# Mutating a minibinder against a Blautia site-specific integrase

The target is a site-specific integrase from Blautia, possibly a single domain of it.

Target sequence: MSRKKAKKILFFSKTLDFLEHYLPEQSLKSRNTIETYRDALTVFRRYVTDTMNLSLRTFGFEDCTHEFLLSYIELLHKNGNSETTCNNRLAAIRAYLWYAADCDISLQSAALTASRVPFLKAPKLTREVIPDDALKALLSAHRILR

Starting binder: MSEEEKEYLGLIREDDEPWIVLYIAETANEMEEEGKDPEKIEFLRKLANALEEAIEAVPEEDKEEFYKLFALVIFPIRRLVRRLRA

The two are predicted to dock like this:
Amino acid sequence: MSRKKAKKILFFSKTLDFLEHYLPEQSLKSRNTIETYRDALTVFRRYVTDTMNLSLRTFGFEDCTHEFLLSYIELLHKNGNSETTCNNRLAAIRAYLWYAADCDISLQSAALTASRVPFLKAPKLTREVIPDDALKALLSAHRILR
Amino acid sequence: MSEEEKEYLGLIREDDEPWIVLYIAETANEMEEEGKDPEKIEFLRKLANALEEAIEAVPEEDKEEFYKLFALVIFPIRRLVRRLRA
Repeated sequence: MSRKKAKKILFFSKTLDFLEHYLPEQSLKSRNTIETYRDALTVFRRYVTDTMNLSLRTFGFEDCTHEFLLSYIELLHKNGNSETTCNNRLAAIRAYLWYAADCDISLQSAALTASRVPFLKAPKLTREVIPDDALKALLSAHRILR
Repeated sequence: MSEEEKEYLGLIREDDEPWIVLYIAETANEMEEEGKDPEKIEFLRKLANALEEAIEAVPEEDKEEFYKLFALVIFPIRRLVRRLRA
């Protein structure tokens, strides 16, 4: 007697609607906030394909385990991203997964799993103001590295 | 094209193309589970594969221009896919 295998729902299959419809039209997020989520999901997608050498056509929600996300966040931190940036990356993935769970209840366990990945503790830093000329120079390079 | 669509096309980046491909591929899978029209399912799968192949074939030096043009068709393609799903 064999168990029925669960069908794999592609992890990034809901990203287009999340970014282009849900966030702007239903959740009413600002353009800057939407771009933050877009960046986070893009970086995670590149981790899946370029670092883990996995196919987007086979990477499902069930493959995004607690250990998978821990390894992702640890690598981001080791690569020089601040704790605040790493936490923002994780928060965006959690938001996407809760959106996906709202669309399809079978995805609720993936959202709960991601919710249990702990945030990194950020050090206290004195805030610095970026001069307008430096900001304009960064924007005129048309890419902002993170 | 609406002003909102034009604004969002201005936010679309060089590597946003996989989102529509995966959306289409999953839509075809969902339609198959629901027992919907097999000809529409086959079209969507061919569309996803053709878009993926086109994206992968672009030379690195041409990718920025390709992505700007691709951004113009993302919403029309999504509207077509939603219509076929209905």

All structures and changes in binding described here are computed, and none has been checked by experiment.

## Step 1: A25W

Binder Ala25, in helix 2, only grazes target Leu10 and Arg57. What happens when it becomes tryptophan?

Prediction: Computed binding goes down sharply, and no reliable complex emerges. There is probably too little room for the bulky ring.

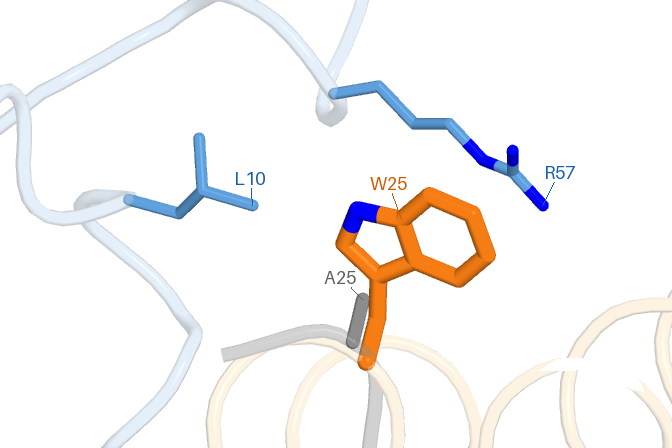
A25W beside target Leu10 and Arg57, with the old side chain gray, the new one orange and target residues blue. The close-ups each come from a single predicted structure, whose polar contacts are dashed; the text goes by what most predictions agree on, which may be fewer bonds.

## Step 2: I74E

Binder Ile74, in helix 4, lightly brushes target Leu16. How does glutamate fare there?

Prediction: The mutant comes out far behind, with an uncertain binding position. A negative charge may be poorly suited beside the target's nonpolar Leu16 and acidic Glu20.

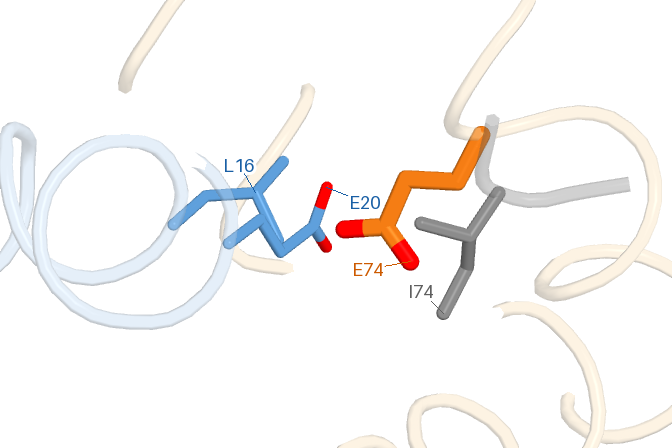
I74E with target Leu16 and Glu20.

## Step 3: W19Q

Binder Trp19, in helix 2, lies against target Phe12, Thr15, Leu16, Leu19, Leu41, Thr42 and Arg45. What does glutamine do in its place?

Prediction: It makes a much poorer predicted binder that cannot be placed with confidence. A small polar amide presumably cannot cover this largely hydrophobic patch.

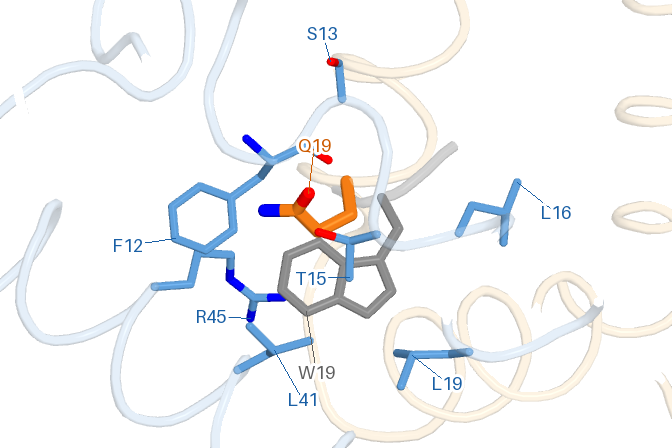
W19Q laid onto the earlier design's pose, near target Phe12, Leu16 and Leu41.

## Step 4: N49D

Binder Asn49, in helix 3, hydrogen-bonds to target Arg57. What follows from a switch to aspartate?

Prediction: Computed binding goes up, and N49D joins the working design. Asp49 forms a salt bridge with Arg57, likely helping by adding charge attraction with almost no change in shape.

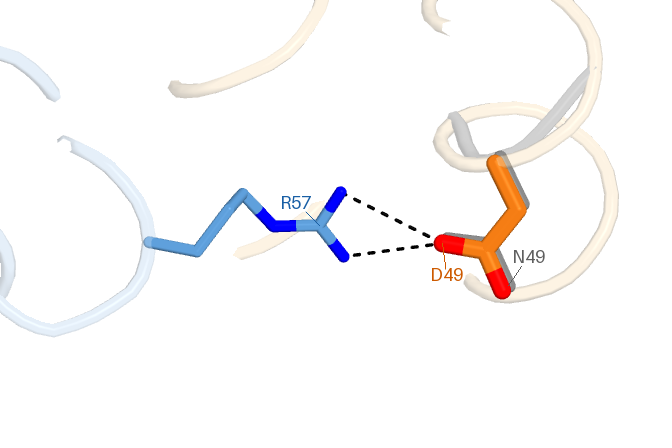
N49D with target Arg57.

## Step 5: W19F

Binder Trp19 covers the patch around target Phe12, Leu16 and Leu41. How does phenylalanine compare?

Prediction: It falls far behind the working design. Phe19 keeps much of the packing but loses target Leu19 and Thr42, so the smaller ring may fill the site less well. New contacts from binder Leu22 to target Arg57 and binder Arg78 to target Glu20 do not compensate.

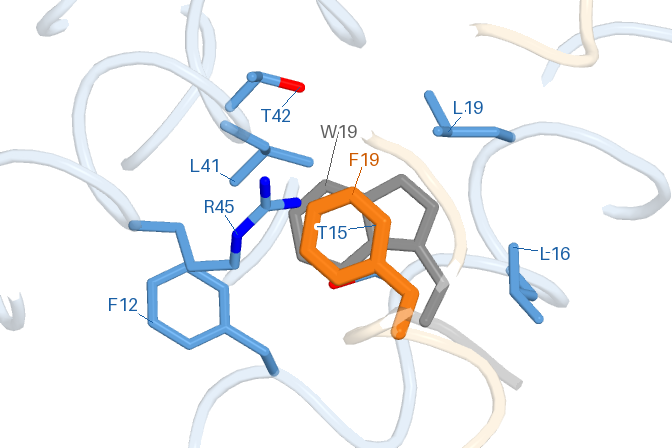
W19F among target Phe12, Leu16, Leu19, Leu41 and Thr42.

## Step 6: E61G

Binder Glu61, in helix 4, has no lasting contact with the target. What is the effect of glycine?

Prediction: Computed binding drops steeply. Gly61 makes no steady contact either; binder Arg78 gains a salt bridge to target Glu20, and binder Trp19 loses target Leu19. These shifts hardly explain so large a drop, but flexible glycine may destabilize the helix.

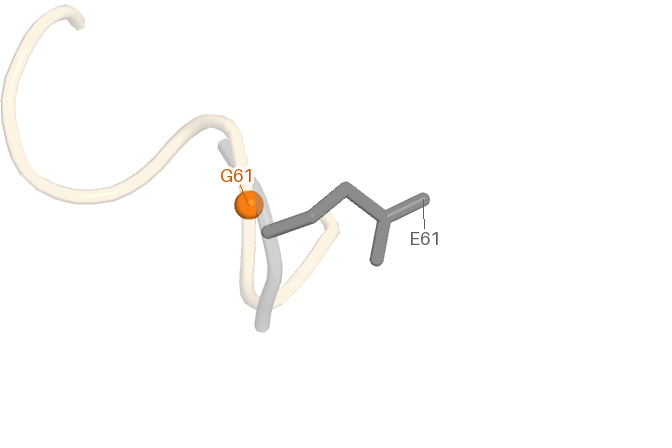
E61G, with no target residue close enough to draw.

## Step 7: V21Q

Binder Val21, in helix 2, makes only glancing contact with target Arg57. What if it becomes glutamine?

Prediction: The result is a far poorer predicted binder with no dependable docking position. So faint a contact explains little; valine may instead support the binder's own packing.

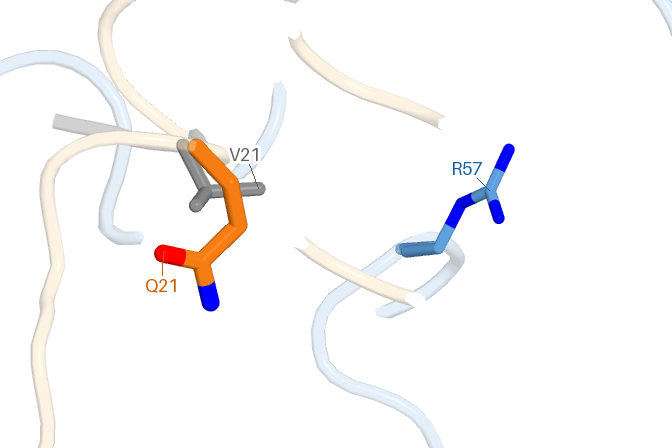
V21Q with target Arg57.

## Step 8: W19E

Binder Trp19 touches target Arg45 as well as the nonpolar residues nearby. How does glutamate do here?

Prediction: Computed binding goes down heavily, and the model finds no convincing complex. Any attraction to Arg45 seems outweighed by losing the ring and putting a charge against hydrophobic side chains.

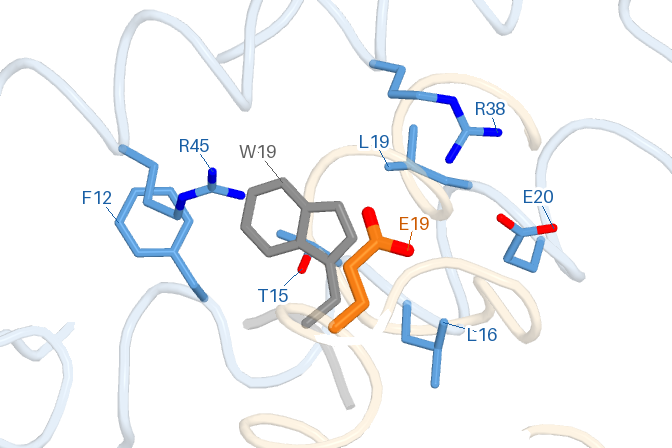
W19E laid onto the earlier design's pose, near target Phe12, Leu16 and Arg45.

## Step 9: E26Q

Binder Glu26, in helix 2, rests on target Ile9 and Ser13 and hydrogen-bonds to the backbone of target Leu10. What changes with glutamine?

Prediction: The mutant comes out ahead and becomes the working design. Gln26 keeps the same contacts, so they do not explain the gain. A neutral amide may simply cost less to shield from water than a carboxylate.

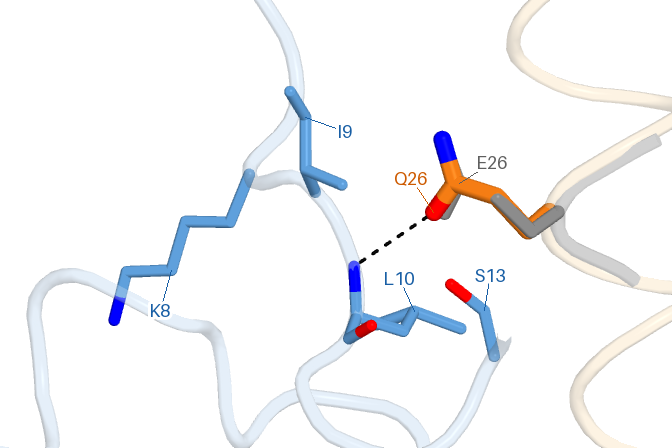
E26Q with target Ile9, Leu10 and Ser13.

## Step 10: L9I

Binder Leu9, in helix 1, makes no steady target contact. How does isoleucine compare?

Prediction: Computed binding is essentially unchanged, and Leu9 stays. Ile9 also remains off the interface, where such a similar side chain probably alters little.

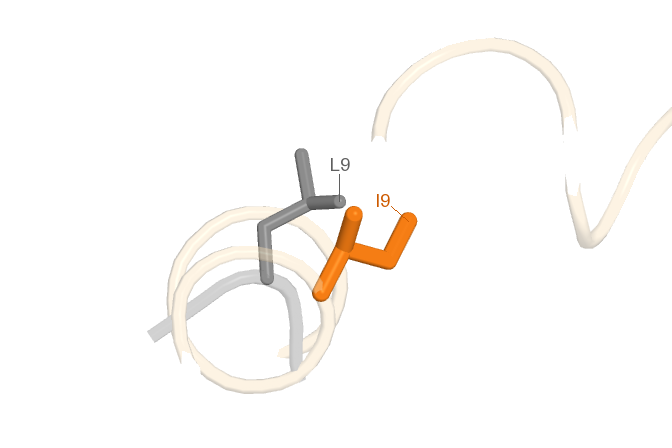
L9I, with no target residue near enough to show.

## Step 11: Q26V

Binder Gln26 meets target Ile9, Ser13 and the Leu10 backbone. What does valine do there?

Prediction: It comes out well behind, with no trustworthy bound arrangement. Valine is short and branched, and likely suffers because its side chain cannot make the hydrogen bond that glutamate and glutamine both offer.

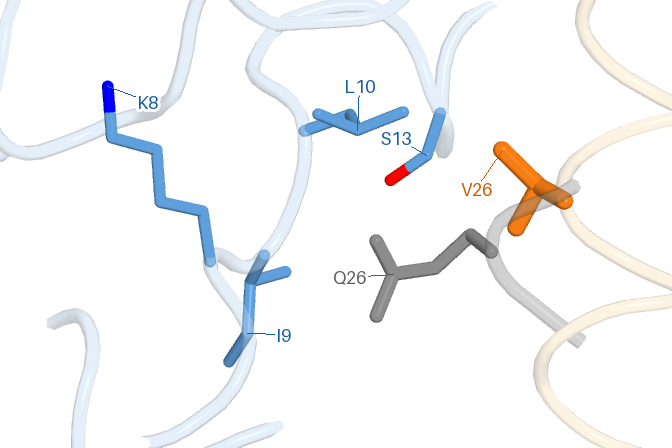
Q26V with target Ile9, Leu10 and Ser13.

## Step 12: W19Y

Binder Trp19 spans the target surface from Phe12 and Leu16 to Thr42 and Arg45. How does tyrosine fare?

Prediction: The two finish about level, and tryptophan is kept. Tyr19 packs against target Phe12, Thr15, Leu16 and Arg45 and hydrogen-bonds to Arg45. That bond, which phenylalanine lacks, may offset the lost contact with target Leu19, Leu41 and Thr42.

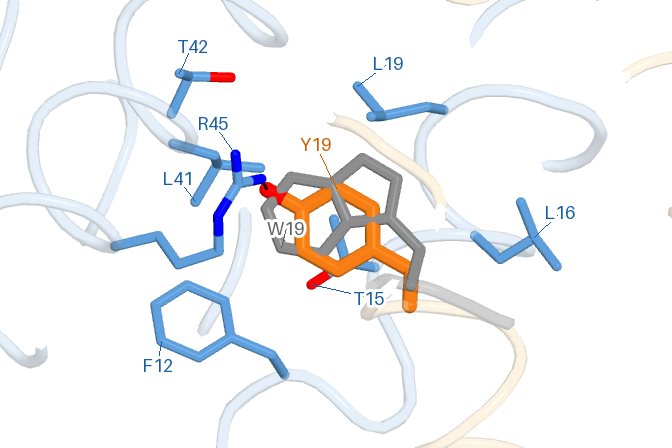
W19Y among target Phe12, Thr15, Leu16 and Arg45.

## Step 13: I20H

Binder Ile20, in helix 2, leans on target Leu16. What happens with histidine?

Prediction: This is a better predicted binder, and I20H is carried forward. His20 still touches Leu16, now joined by binder Tyr23. Binder Arg78 switches its salt bridge from target Asp17 to Glu20, and binder Glu52 packs against target Arg57. Binder Leu11 leaves target Arg31, while binder Asp16 no longer sits near the like charge of target Glu20. The gain may come from this wider readjustment.

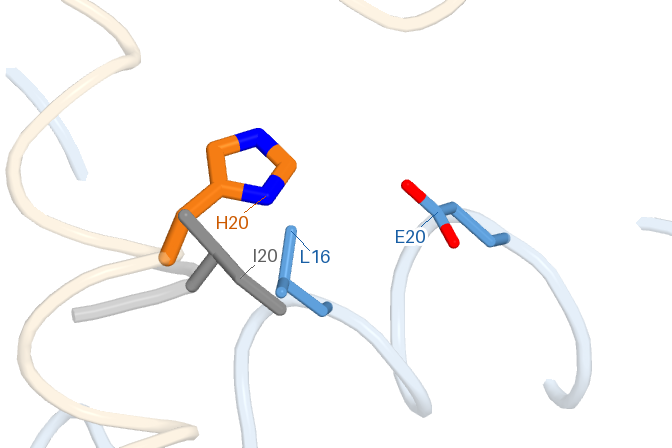
I20H with target Leu16 and Glu20.

## Step 14: R78I

Binder Arg78, in helix 4, forms a salt bridge with target Glu20. What does isoleucine bring?

Prediction: Computed binding holds roughly steady, so Arg78 remains. Ile78 packs against target Leu16, and binder Arg82 pairs with target Asp17. Binder Trp19 loses Leu16, and binder Glu32 loses its salt bridge to target Lys7. The gains and losses appear to cancel.

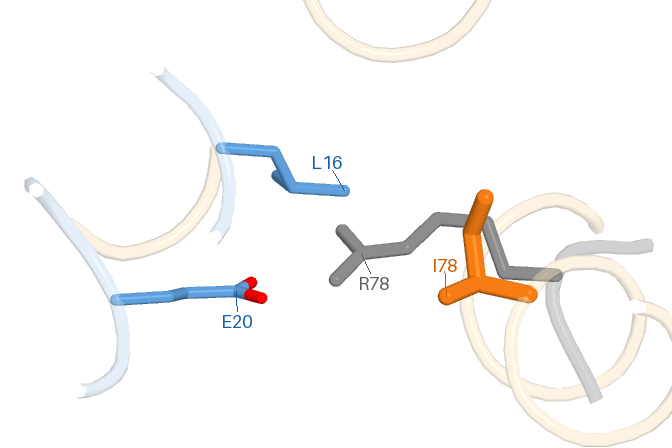
R78I with target Leu16 and Glu20.

## Step 15: W19Q

Binder Trp19 now contacts target Phe12, Thr15, Leu16, Leu41, Thr42 and Arg45. How does glutamine do in the current working design?

Prediction: Again it comes out far behind. Gln19 hydrogen-bonds to target Thr15 and packs only against Leu16. Salt bridges from binder Arg13 to target Glu35 and binder Asp15 to target Arg45 also vanish, suggesting that the ring helps position the neighboring loop.

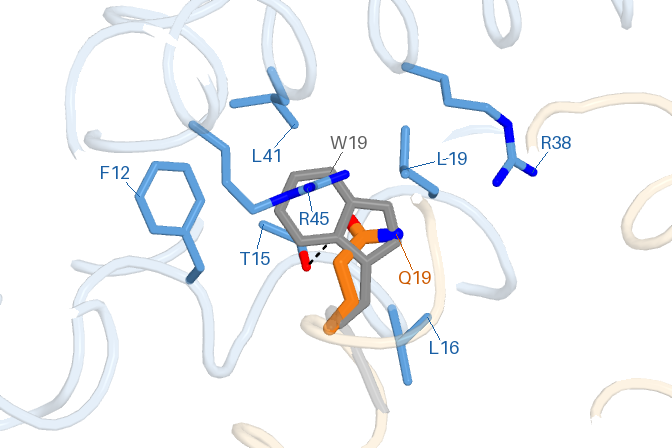
W19Q near target Thr15, Leu16 and Arg45.

## Step 16: W19N

Binder Trp19 occupies that same patch around target Phe12 and Leu41. What about asparagine?

Prediction: Computed binding goes down, though less severely, and Trp19 stays. Asn19 hydrogen-bonds to target Thr15 and touches Leu16, but leaves most of the patch uncovered, the likely cause. Binder Asp15 gains contact with target Thr42, and no neighboring salt bridges are lost, which may soften the drop.

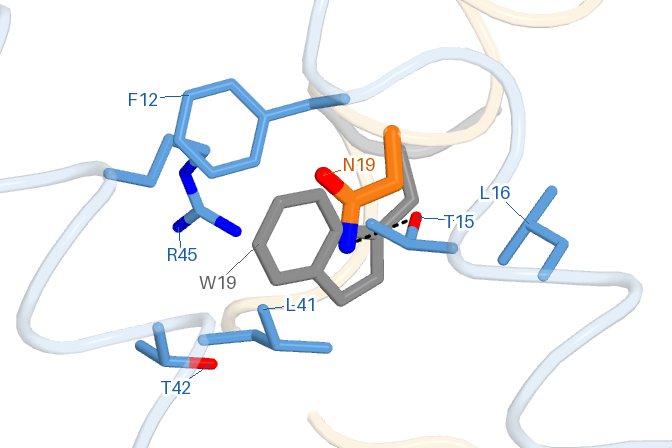
W19N near target Thr15, Leu16 and Thr42.

## The final design

The best design combines N49D, E26Q and I20H. It comes out far ahead of the starting binder in the prediction, with a confidently modelled interface.

Final binder: MSEEEKEYLGLIREDDEPWHVLYIAQTANEMEEEGKDPEKIEFLRKLADALEEAIEAVPEEDKEEFYKLFALVIFPIRRLVRRLRA

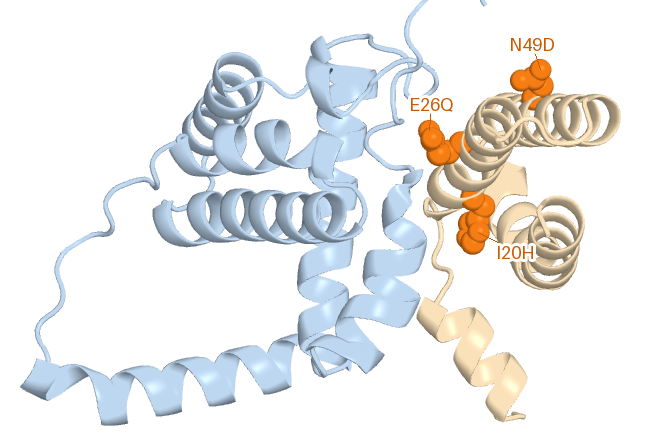
The final complex, with the target pale blue, the binder pale orange and the side chains that differ from the start as orange spheres.

## What does this target want from a binder?

The predictions favor a large aromatic residue at binder position 19, against target Phe12, Leu16, Leu41 and Arg45. Tryptophan serves, and tyrosine does about as well, whereas phenylalanine, glutamine, asparagine and glutamate fall short.

They also favor glutamine at binder position 26 to reach the target's Leu10 backbone, aspartate at 49 opposite target Arg57, and histidine at 20 beside target Leu16. Binder position 78 accepts arginine or isoleucine. The modelled salt bridges from binder Arg13 to target Glu35 and Asp39, and from binder Asp15 and Asp16 to target Arg45, Arg46 and Arg38, complete a charged rim, although those positions were never mutated.

On the binder, the predictions argue against tryptophan at 25, valine at 26, glutamine at 21, glutamate at 74 and glycine at 61. A residue that makes little or no contact with the target can still matter greatly to computed binding.